User: A methionine sits on a helix in the target site, near a phenylalanine and an aspartate. The target is an anti-sigma factor antagonist from Bacillota, possibly just one domain, and the binder is a nanobody.

Target sequence: MKIEKTVDGTAAMLSLSGSLDALTAGELEAAVAALGEGITDLVLDLEKLEYVSSAGLRQFALAQRRMAGKGSFSLVRVPAFVRDVLTMTGLINHMEVLG

Starting nanobody: QVQLQESGGGLVQAGGSLRLSCAASGTISRILGYGWYRQAPGKEREFVAAIVEDDMKFYADSVKGRFTISRDNAKNTVYLQMNSLKPEDTAVYYCAVLVRDRVTGRVTLYWGQGTQVTVSS

This is the structural model for those sequences.
Amino acid sequence: MKIEKTVDGTAAMLSLSGSLDALTAGELEAAVAALGEGITDLVLDLEKLEYVSSAGLRQFALAQRRMAGKGSFSLVRVPAFVRDVLTMTGLINHMEVLG
Amino acid sequence: QVQLQESGGGLVQAGGSLRLSCAASGTISRILGYGWYRQAPGKEREFVAAIVEDDMKFYADSVKGRFTISRDNAKNTVYLQMNSLKPEDTAVYYCAVLVRDRVTGRVTLYWGQGTQVTVSS
Repeated sequence: MKIEKTVDGTAAMLSLSGSLDALTAGELEAAVAALGEGITDLVLDLEKLEYVSSAGLRQFALAQRRMAGKGSFSLVRVPAFVRDVLTMTGLINHMEVLG
Repeated sequence: QVQLQESGGGLVQAGGSLRLSCAASGTISRILGYGWYRQAPGKEREFVAAIVEDDMKFYADSVKGRFTISRDNAKNTVYLQMNSLKPEDTAVYYCAVLVRDRVTGRVTLYWGQGTQVTVSS
């Protein structure tokens, strides 16, 4: 999996490409953990995400929790299949999904 | 194409139990997970429970401790054990299945026709 980071002030965007599964979930966890304390707004750009497993969903939830109280967490450019996964699991009701 | 058949719904008194089943059939490549939703008259469809490939389970707060989701992969079947039923649980219950096509990699969410659960006081 590839993760591209873009930082603008207190906001960070992580652009995910490939498969987010049990083998790659640690890469996302590390990228989120490496964000500086000054980052209050996190956006995950999912346009190039090809697959997400339960391990990946757990990382979305953990990232959301880490941003709680600091600012915001959102998913953008969400592919239809990812939206379906979020819908089936009920996570879509607890996450900010923008487009 | 995938077809879903729910069963196990019916009329039950408050405090009772029901077990819902949903069997997936047709052209099934890889099931990524199952879900249960419900819709009461005049309300939006709401999430109840889900189970994904590694047996990670998700529950709505309103059913935690009372409902248990499980599956039988050999039968492509998901179950919802509903205990301590309340009148508020009255709804049409829908199963959902998320399937990944082995050739194209396309992921599709299929919905069942629904089964009525009625809990009387």

How should I read the trials?

Reply: Structures and binding effects are all predictions from computer models of the interface, not measurements. Numbering runs sequentially along each chain, without an antibody scheme. Each trial alters the template, the best nanobody so far. Substituted residues are the nanobody's, and the residues they touch are the target's.

User: Arg30 grazes the target's Tyr51, Arg100 rests against it, and Leu98 contacts Asp84, Val85 and Met88. What does Arg30Leu+Leu98Ile+Arg100Phe do to binding?

Reply: Predicted binding becomes far weaker, so the starting design remains the template. No reliable complex emerges. Losing two charges or moving the branch point at position 98 could be responsible.

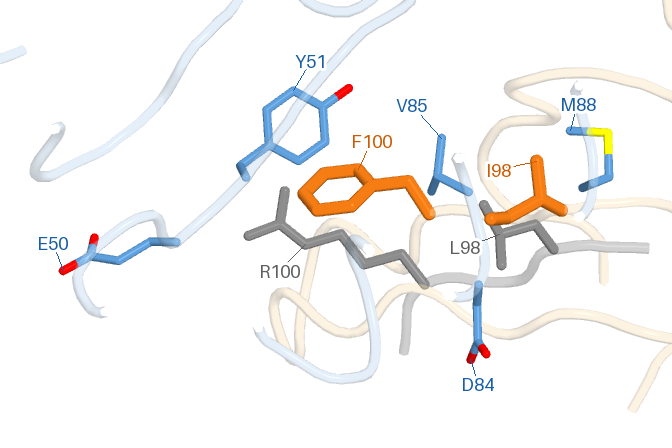
Leu98Ile and Arg100Phe near the target's Tyr51, Asp84, Val85 and Met88, with old side chains gray, new ones orange and target residues blue. Dashes in these pictures mark polar contacts in a single prediction; the discussion ignores those that don't recur across predictions.

User: Glu53 in CDR2 hydrogen-bonds to the target's Tyr51. I only have budget for variants that improve binding. Does Glu53Arg qualify?

Reply: It qualifies; predicted binding goes up, and this becomes the template. The pose shifts, and Arg53 lies against the target's Phe81, plausibly because arginine stacks well on aromatic rings. The nanobody's Tyr37 moves its backbone hydrogen bond from Thr87 to Met88, its Phe47 trades Gly90 for Met88, its Leu32 reaches Asp84, and its Val52 leaves Ser54.

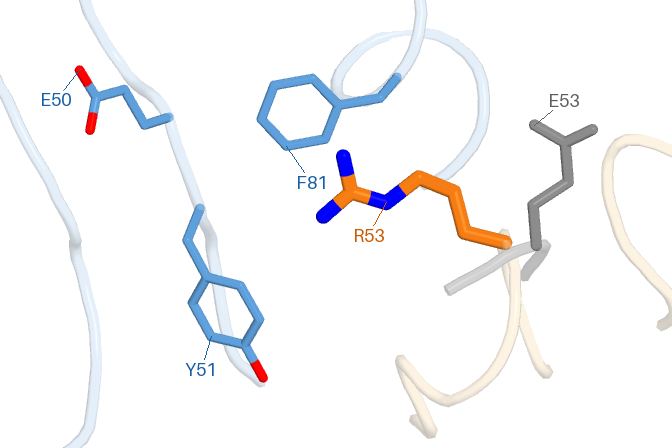
Glu53Arg near the target's Glu50, Tyr51 and Phe81, with the old binder laid onto the new pose.

User: Ala50 now contacts the target's Met88, Arg53 contacts Phe81, and Lys57 brushes Ser54. True or false: with Ala50Arg+Arg53His+Lys57Arg, the nanobody binds less well than the template.

Reply: True, it is predicted to bind far less well, and the template stays. Its placement becomes uncertain. Arginine may be too large at position 50, though the other substitutions could contribute.

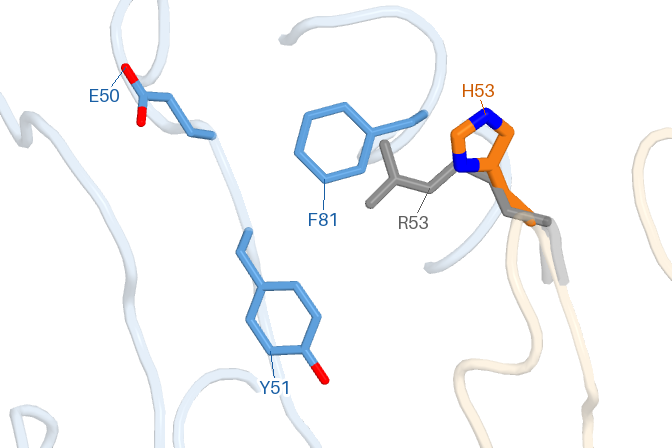
Arg53His near the target's Tyr51 and Phe81, overlaid on the earlier pose.

User: Tyr34 in CDR1 only skims the target's Met88. What follows from Tyr34Asp?

Reply: Modelled binding becomes stronger, making this the template. Asp34 also just skims Met88, while the nanobody's Met56 gains contact with Val85. Removing the ring may let the loops settle, but the contacts do not clearly explain the gain.

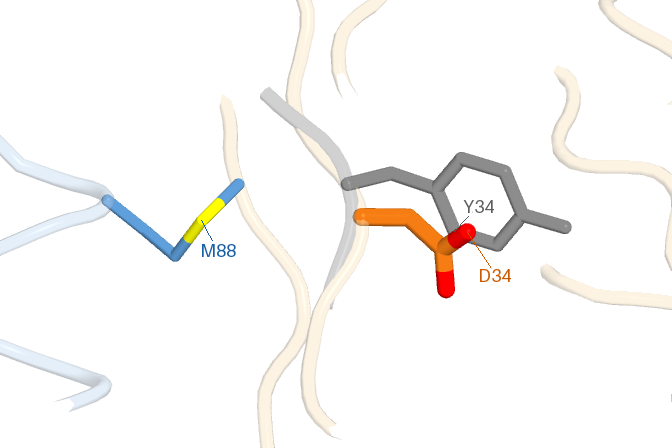
Tyr34Asp beside the target's Met88.

User: Asp55 grazes the target's Tyr51, Leu109 contacts Met88, and Phe58 covers Ser53, Ser54, Leu57, Val85 and Thr89. Is Asp55Pro+Phe58Tyr+Leu109Lys worth my budget?

Reply: It isn't; predicted binding goes down, and the template stands. Tyr58 keeps the ring's contacts and hydrogen-bonds to the backbone of the target's Val52. However, Pro55 has no lasting contact, Lys109 only brushes Thr87 and Met88, and the nanobody's Met56 leaves Phe81 and Val85. The lost packing may outweigh the new bond.

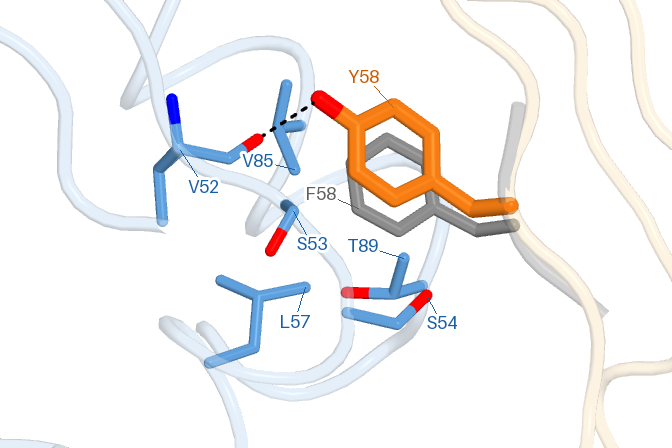
Phe58Tyr among the target's Val52, Ser54, Leu57, Val85 and Thr89.

User: Asp34 skims the target's Met88. The nanobody's Val52 contacts Asp84, Val85 and Met88, and Met56 contacts the target's Tyr51, Val52, Phe81 and Val85. True or false: Asp34Asn+Val52Ala+Met56Phe binds less well than the template.

Reply: True, and by a wide predicted margin, so the template is kept. The models settle on no dependable arrangement. Alanine might leave a gap, or the rigid ring might fit poorly; neither is tested alone.

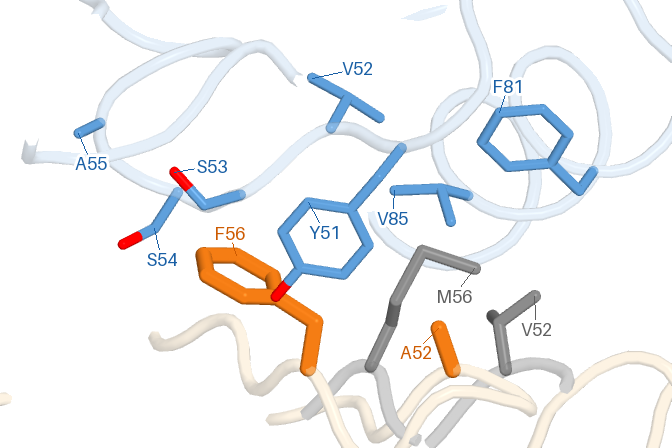
Met56Phe and Val52Ala near the target's Tyr51, Val52, Phe81 and Val85.

User: Phe58 covers its usual patch, Leu98 contacts the target's Asp84, Thr87 and Met88, and Arg100 has no stable partner. What consequence does Phe58Leu+Leu98Ala+Arg100Tyr have?

Reply: Expected binding becomes far weaker, leaving the template unchanged. No trustworthy pose is found. Two hydrophobic interface residues shrink together, which probably removes too much packing.

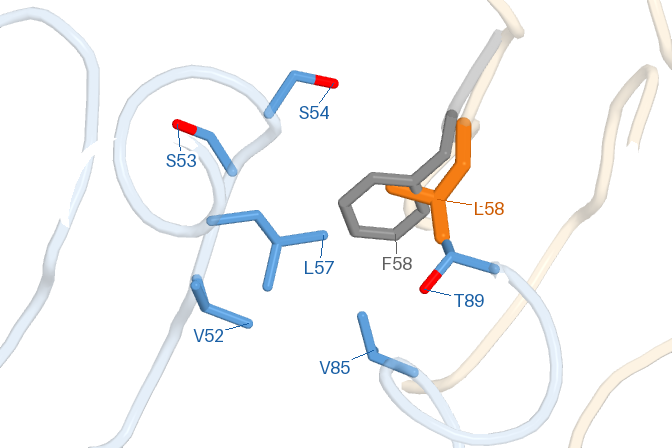
Phe58Leu near the target's Ser54, Leu57, Val85 and Thr89, overlaid on the earlier pose.

User: Met56 lies against the target's Tyr51, Val52, Phe81 and Val85. Does Met56Trp qualify for my budget?

Reply: It doesn't; predicted binding drops sharply, and the template stays. The nanobody has no clear placement. Flexible methionine can bend between those side chains, whereas a broad indole ring probably cannot fit.

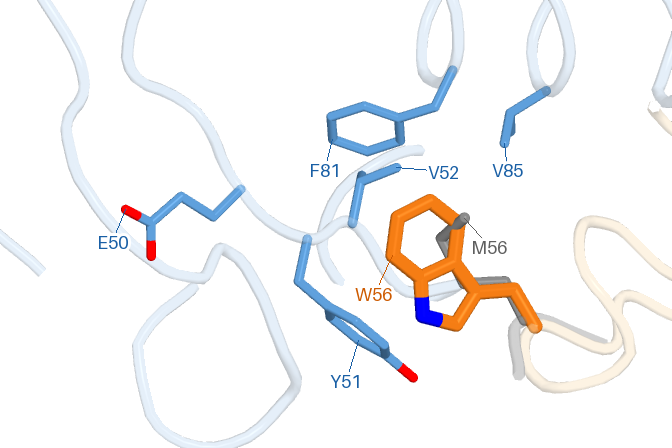
Met56Trp near the target's Tyr51, Phe81 and Val85, overlaid on the earlier pose.

User: Leu32 contacts the target's Asp84, Asp54 has no persistent contact, and Leu109 contacts Met88. True or false: Leu32Asp+Asp54Lys+Leu109Ile binds less well than the template.

Reply: False; it is predicted to bind better and becomes the template. The nanobody's Arg100 gains a salt bridge with Asp84, although Asp32 puts a like charge near that same residue. Lys54 finds no regular partner, Ile109 just grazes Thr87, and the nanobody's Met56 loses Val85. The bridge may outweigh the repulsion, but no single substitution can take the credit.

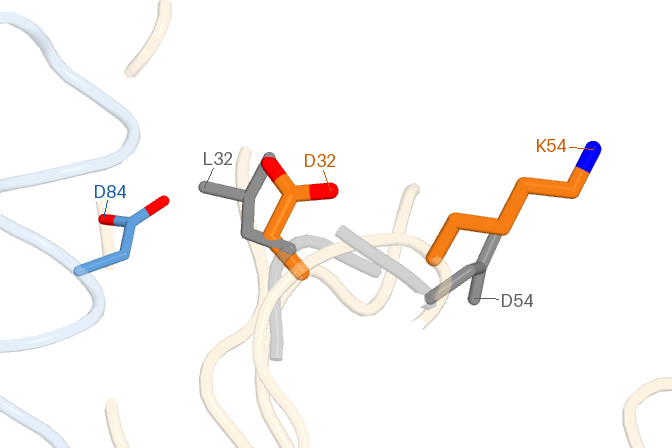
Leu32Asp and Asp54Lys with the target's Asp84.

User: Gly33 in CDR1 brushes the target's Met88. What does Gly33Ala do?

Reply: Predicted binding is essentially unchanged, so the template keeps glycine. Ala33 presses on Met88, but the nanobody's Val52 loses Asp84 and Met88, and its Leu98 loses Thr87. The gain and losses seem to cancel.

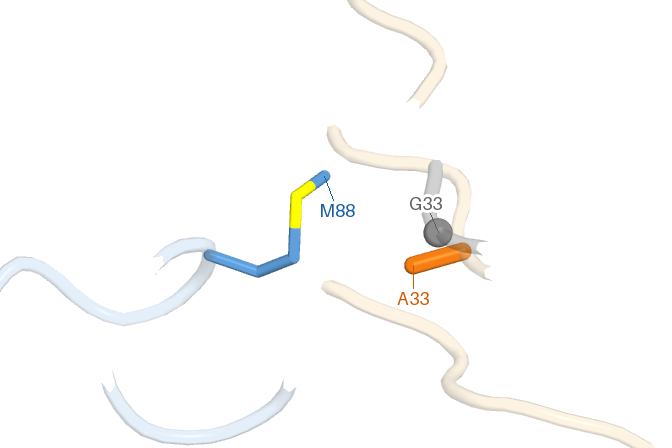
Gly33Ala beside the target's Met88.

User: Phe58 still covers the target's Ser53, Ser54, Leu57, Val85 and Thr89. Should my budget go to Phe58His?

Reply: No; computed binding goes down, and phenylalanine stays. His58 hydrogen-bonds to the target's Ser54 and Val52 backbone while keeping the other contacts. A smaller, polar ring probably suits Leu57 and Val85 less well, and burying polar atoms costs their bonds to water.

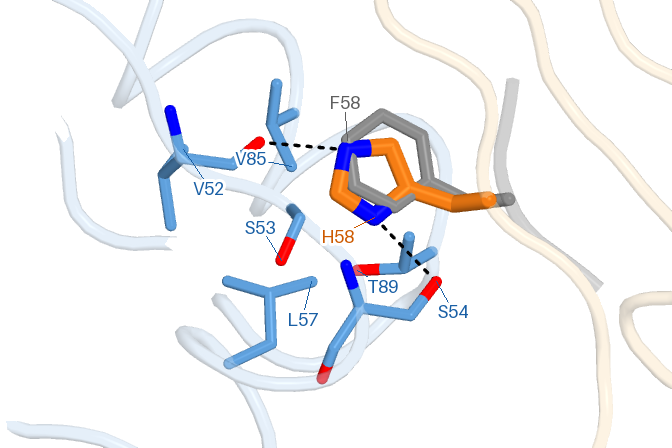
Phe58His among the target's Val52, Ser54, Leu57, Val85 and Thr89.

User: Asp34 and Ala96 both skim the target's Met88, and Met56 contacts Tyr51 and Phe81. True or false: Asp34Asn+Met56Ala+Ala96Val binds less well than the template.

Reply: True, predicted binding is weaker, and the template holds. All three positions keep their partners. The nanobody's Tyr37 gains a hydrogen bond to the Gly90 backbone, its Ala50 gains packing with Met88, and its Val52 reaches Phe81. However, its Arg53 loses a salt bridge that it makes with Asp84 in the template, which may account for the decline.

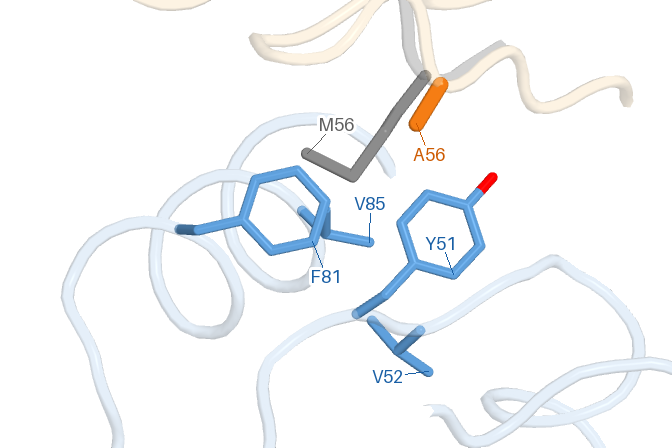
Met56Ala near the target's Tyr51, Phe81 and Val85.

User: The nanobody's Val52 contacts the target's Asp84, Val85 and Met88, Tyr59 grazes Ser54, and Leu98 contacts Asp84, Thr87 and Met88. What is the effect of Val52Ser+Tyr59Ser+Leu98Asn?

Reply: Modelled binding becomes far weaker, so nothing is carried forward. The complex is no longer well defined. Two hydrophobic neighbours of Met88 turn polar together, a likely cause.

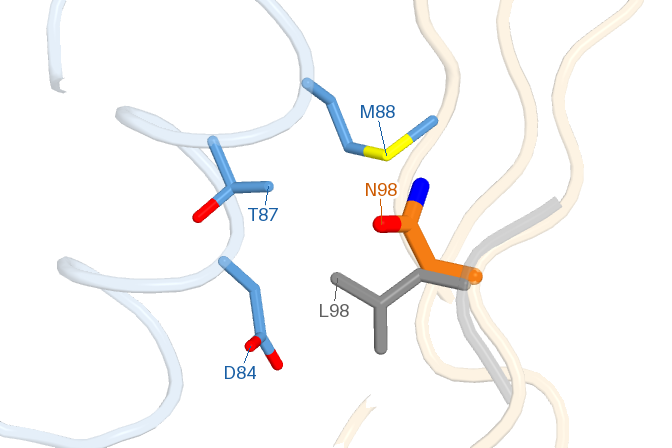
Leu98Asn near the target's Asp84, Thr87 and Met88, overlaid on the earlier pose.

User: Leu98 in CDR3 spans the target's Asp84, Thr87 and Met88. Does Leu98Thr alone earn a place in my budget?

Reply: It doesn't; predicted binding falls steeply, and leucine stays. No convincing pose remains. Threonine is shorter, polar and branched near the backbone, so it probably cannot cover this stretch of helix as leucine does.

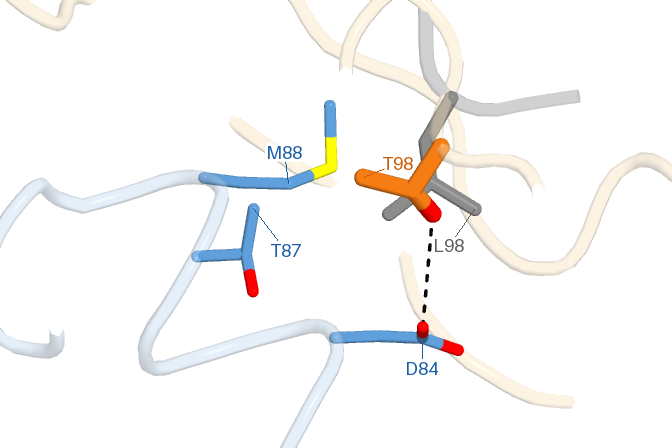
Leu98Thr beside the target's Asp84, Thr87 and Met88.

User: Ala50 in CDR2 makes only slight contact with the target's Met88. True or false: Ala50Met binds less well than the template.

Reply: True, far less well in the predictions, and alanine stays. The models cannot place the nanobody reliably. There appears to be little room here, which would also fit the earlier variant carrying Ala50Arg.

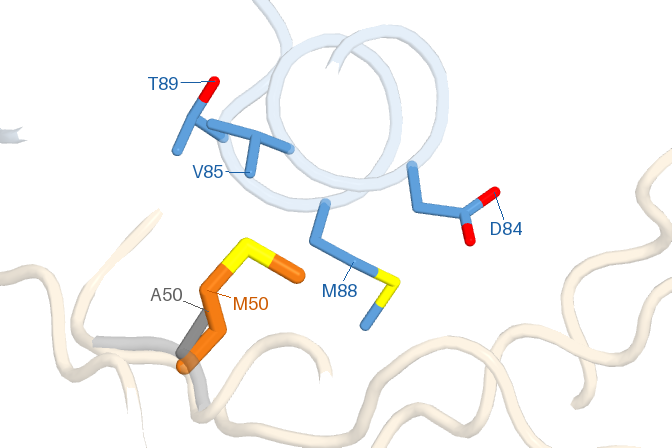
Ala50Met near the target's Val85, Met88 and Thr89, overlaid on the earlier pose.

User: Arg53 lies against the target's Phe81 and forms a salt bridge with Asp84. What consequence does Arg53Glu have?

Reply: Predicted binding becomes far weaker, so arginine stays. Glu53 still touches Phe81, but the bridge is gone, and the nanobody's Val52 loses Met88. Charge therefore seems to matter here, as glutamate would repel Asp84.

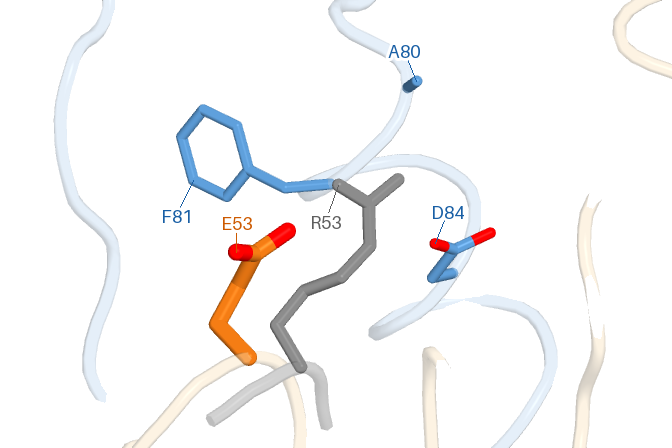
Arg53Glu near the target's Ala80, Phe81 and Asp84.

User: Gly33 and Ala50 brush the target's Met88, and Leu98 contacts Asp84, Thr87 and Met88. Does Gly33Ser+Ala50Met+Leu98Lys qualify for my budget?

Reply: It doesn't; expected binding goes far down, and the template remains. No credible complex forms in the models. Ala50Met does this on its own, so the trial says little about the other two substitutions.

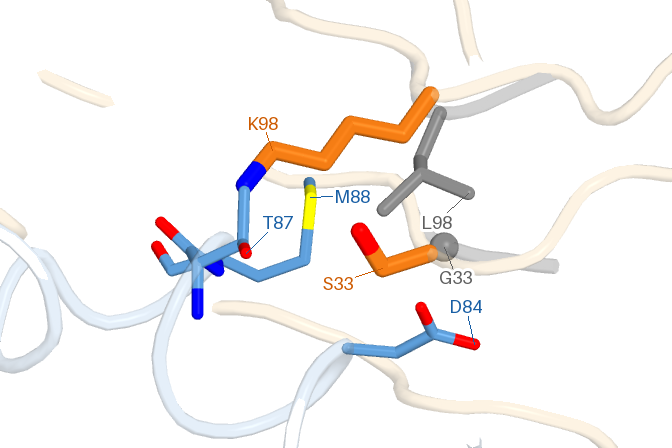
Leu98Lys and Gly33Ser near the target's Asp84, Thr87 and Met88, overlaid on the earlier pose.

User: Which design comes out best?

Reply: The one carrying Leu32Asp+Tyr34Asp+Glu53Arg+Asp54Lys+Leu109Ile. It is predicted to bind far better than the starting nanobody, with a confidently modelled interface.

Final nanobody: QVQLQESGGGLVQAGGSLRLSCAASGTISRIDGDGWYRQAPGKEREFVAAIVRKDMKFYADSVKGRFTISRDNAKNTVYLQMNSLKPEDTAVYYCAVLVRDRVTGRVTIYWGQGTQVTVSS

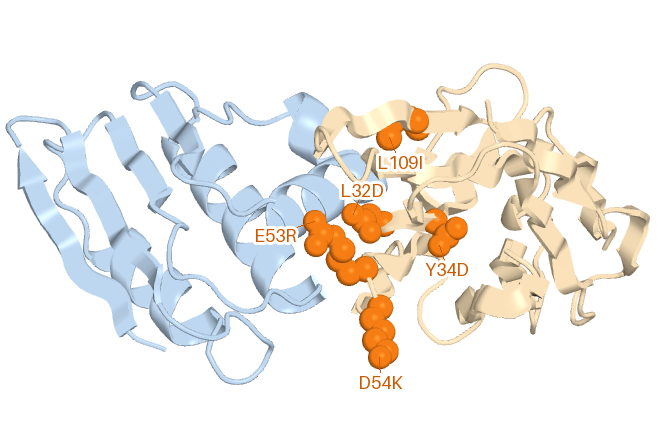
The whole final complex, with the target pale blue, the nanobody pale orange and side chains that differ from the start as orange spheres.

User: What does this target want from a binder?

Reply: The predictions favor hydrophobic cover for the target's Met88, supplied by the nanobody's Phe47, Val52 and Leu98, with its Tyr37 hydrogen-bonding to the Met88 backbone. They favor the nanobody's Phe58 over the patch around Leu57, Val85 and Thr89, and its flexible Met56 against Tyr51 and Phe81.

Around that core they favor complementary charges. The nanobody's Arg53 and Arg100 pair with the target's Asp84, with Arg53 also resting on Phe81, and the nanobody's Asp61 pairs with the target's Arg58. In the nanobody, aspartate fares better than tyrosine at position 34, while Asp32 is tolerated in its combination but has no demonstrated benefit.

The predictions disfavor bulk at nanobody position 50, tryptophan at 56, a negative charge at 53, histidine at 58 and threonine at 98. Every variant that replaces Leu98 fares much worse, and extra hydrogen bonds from position 58 bring no predicted gain over the plain phenylalanine ring.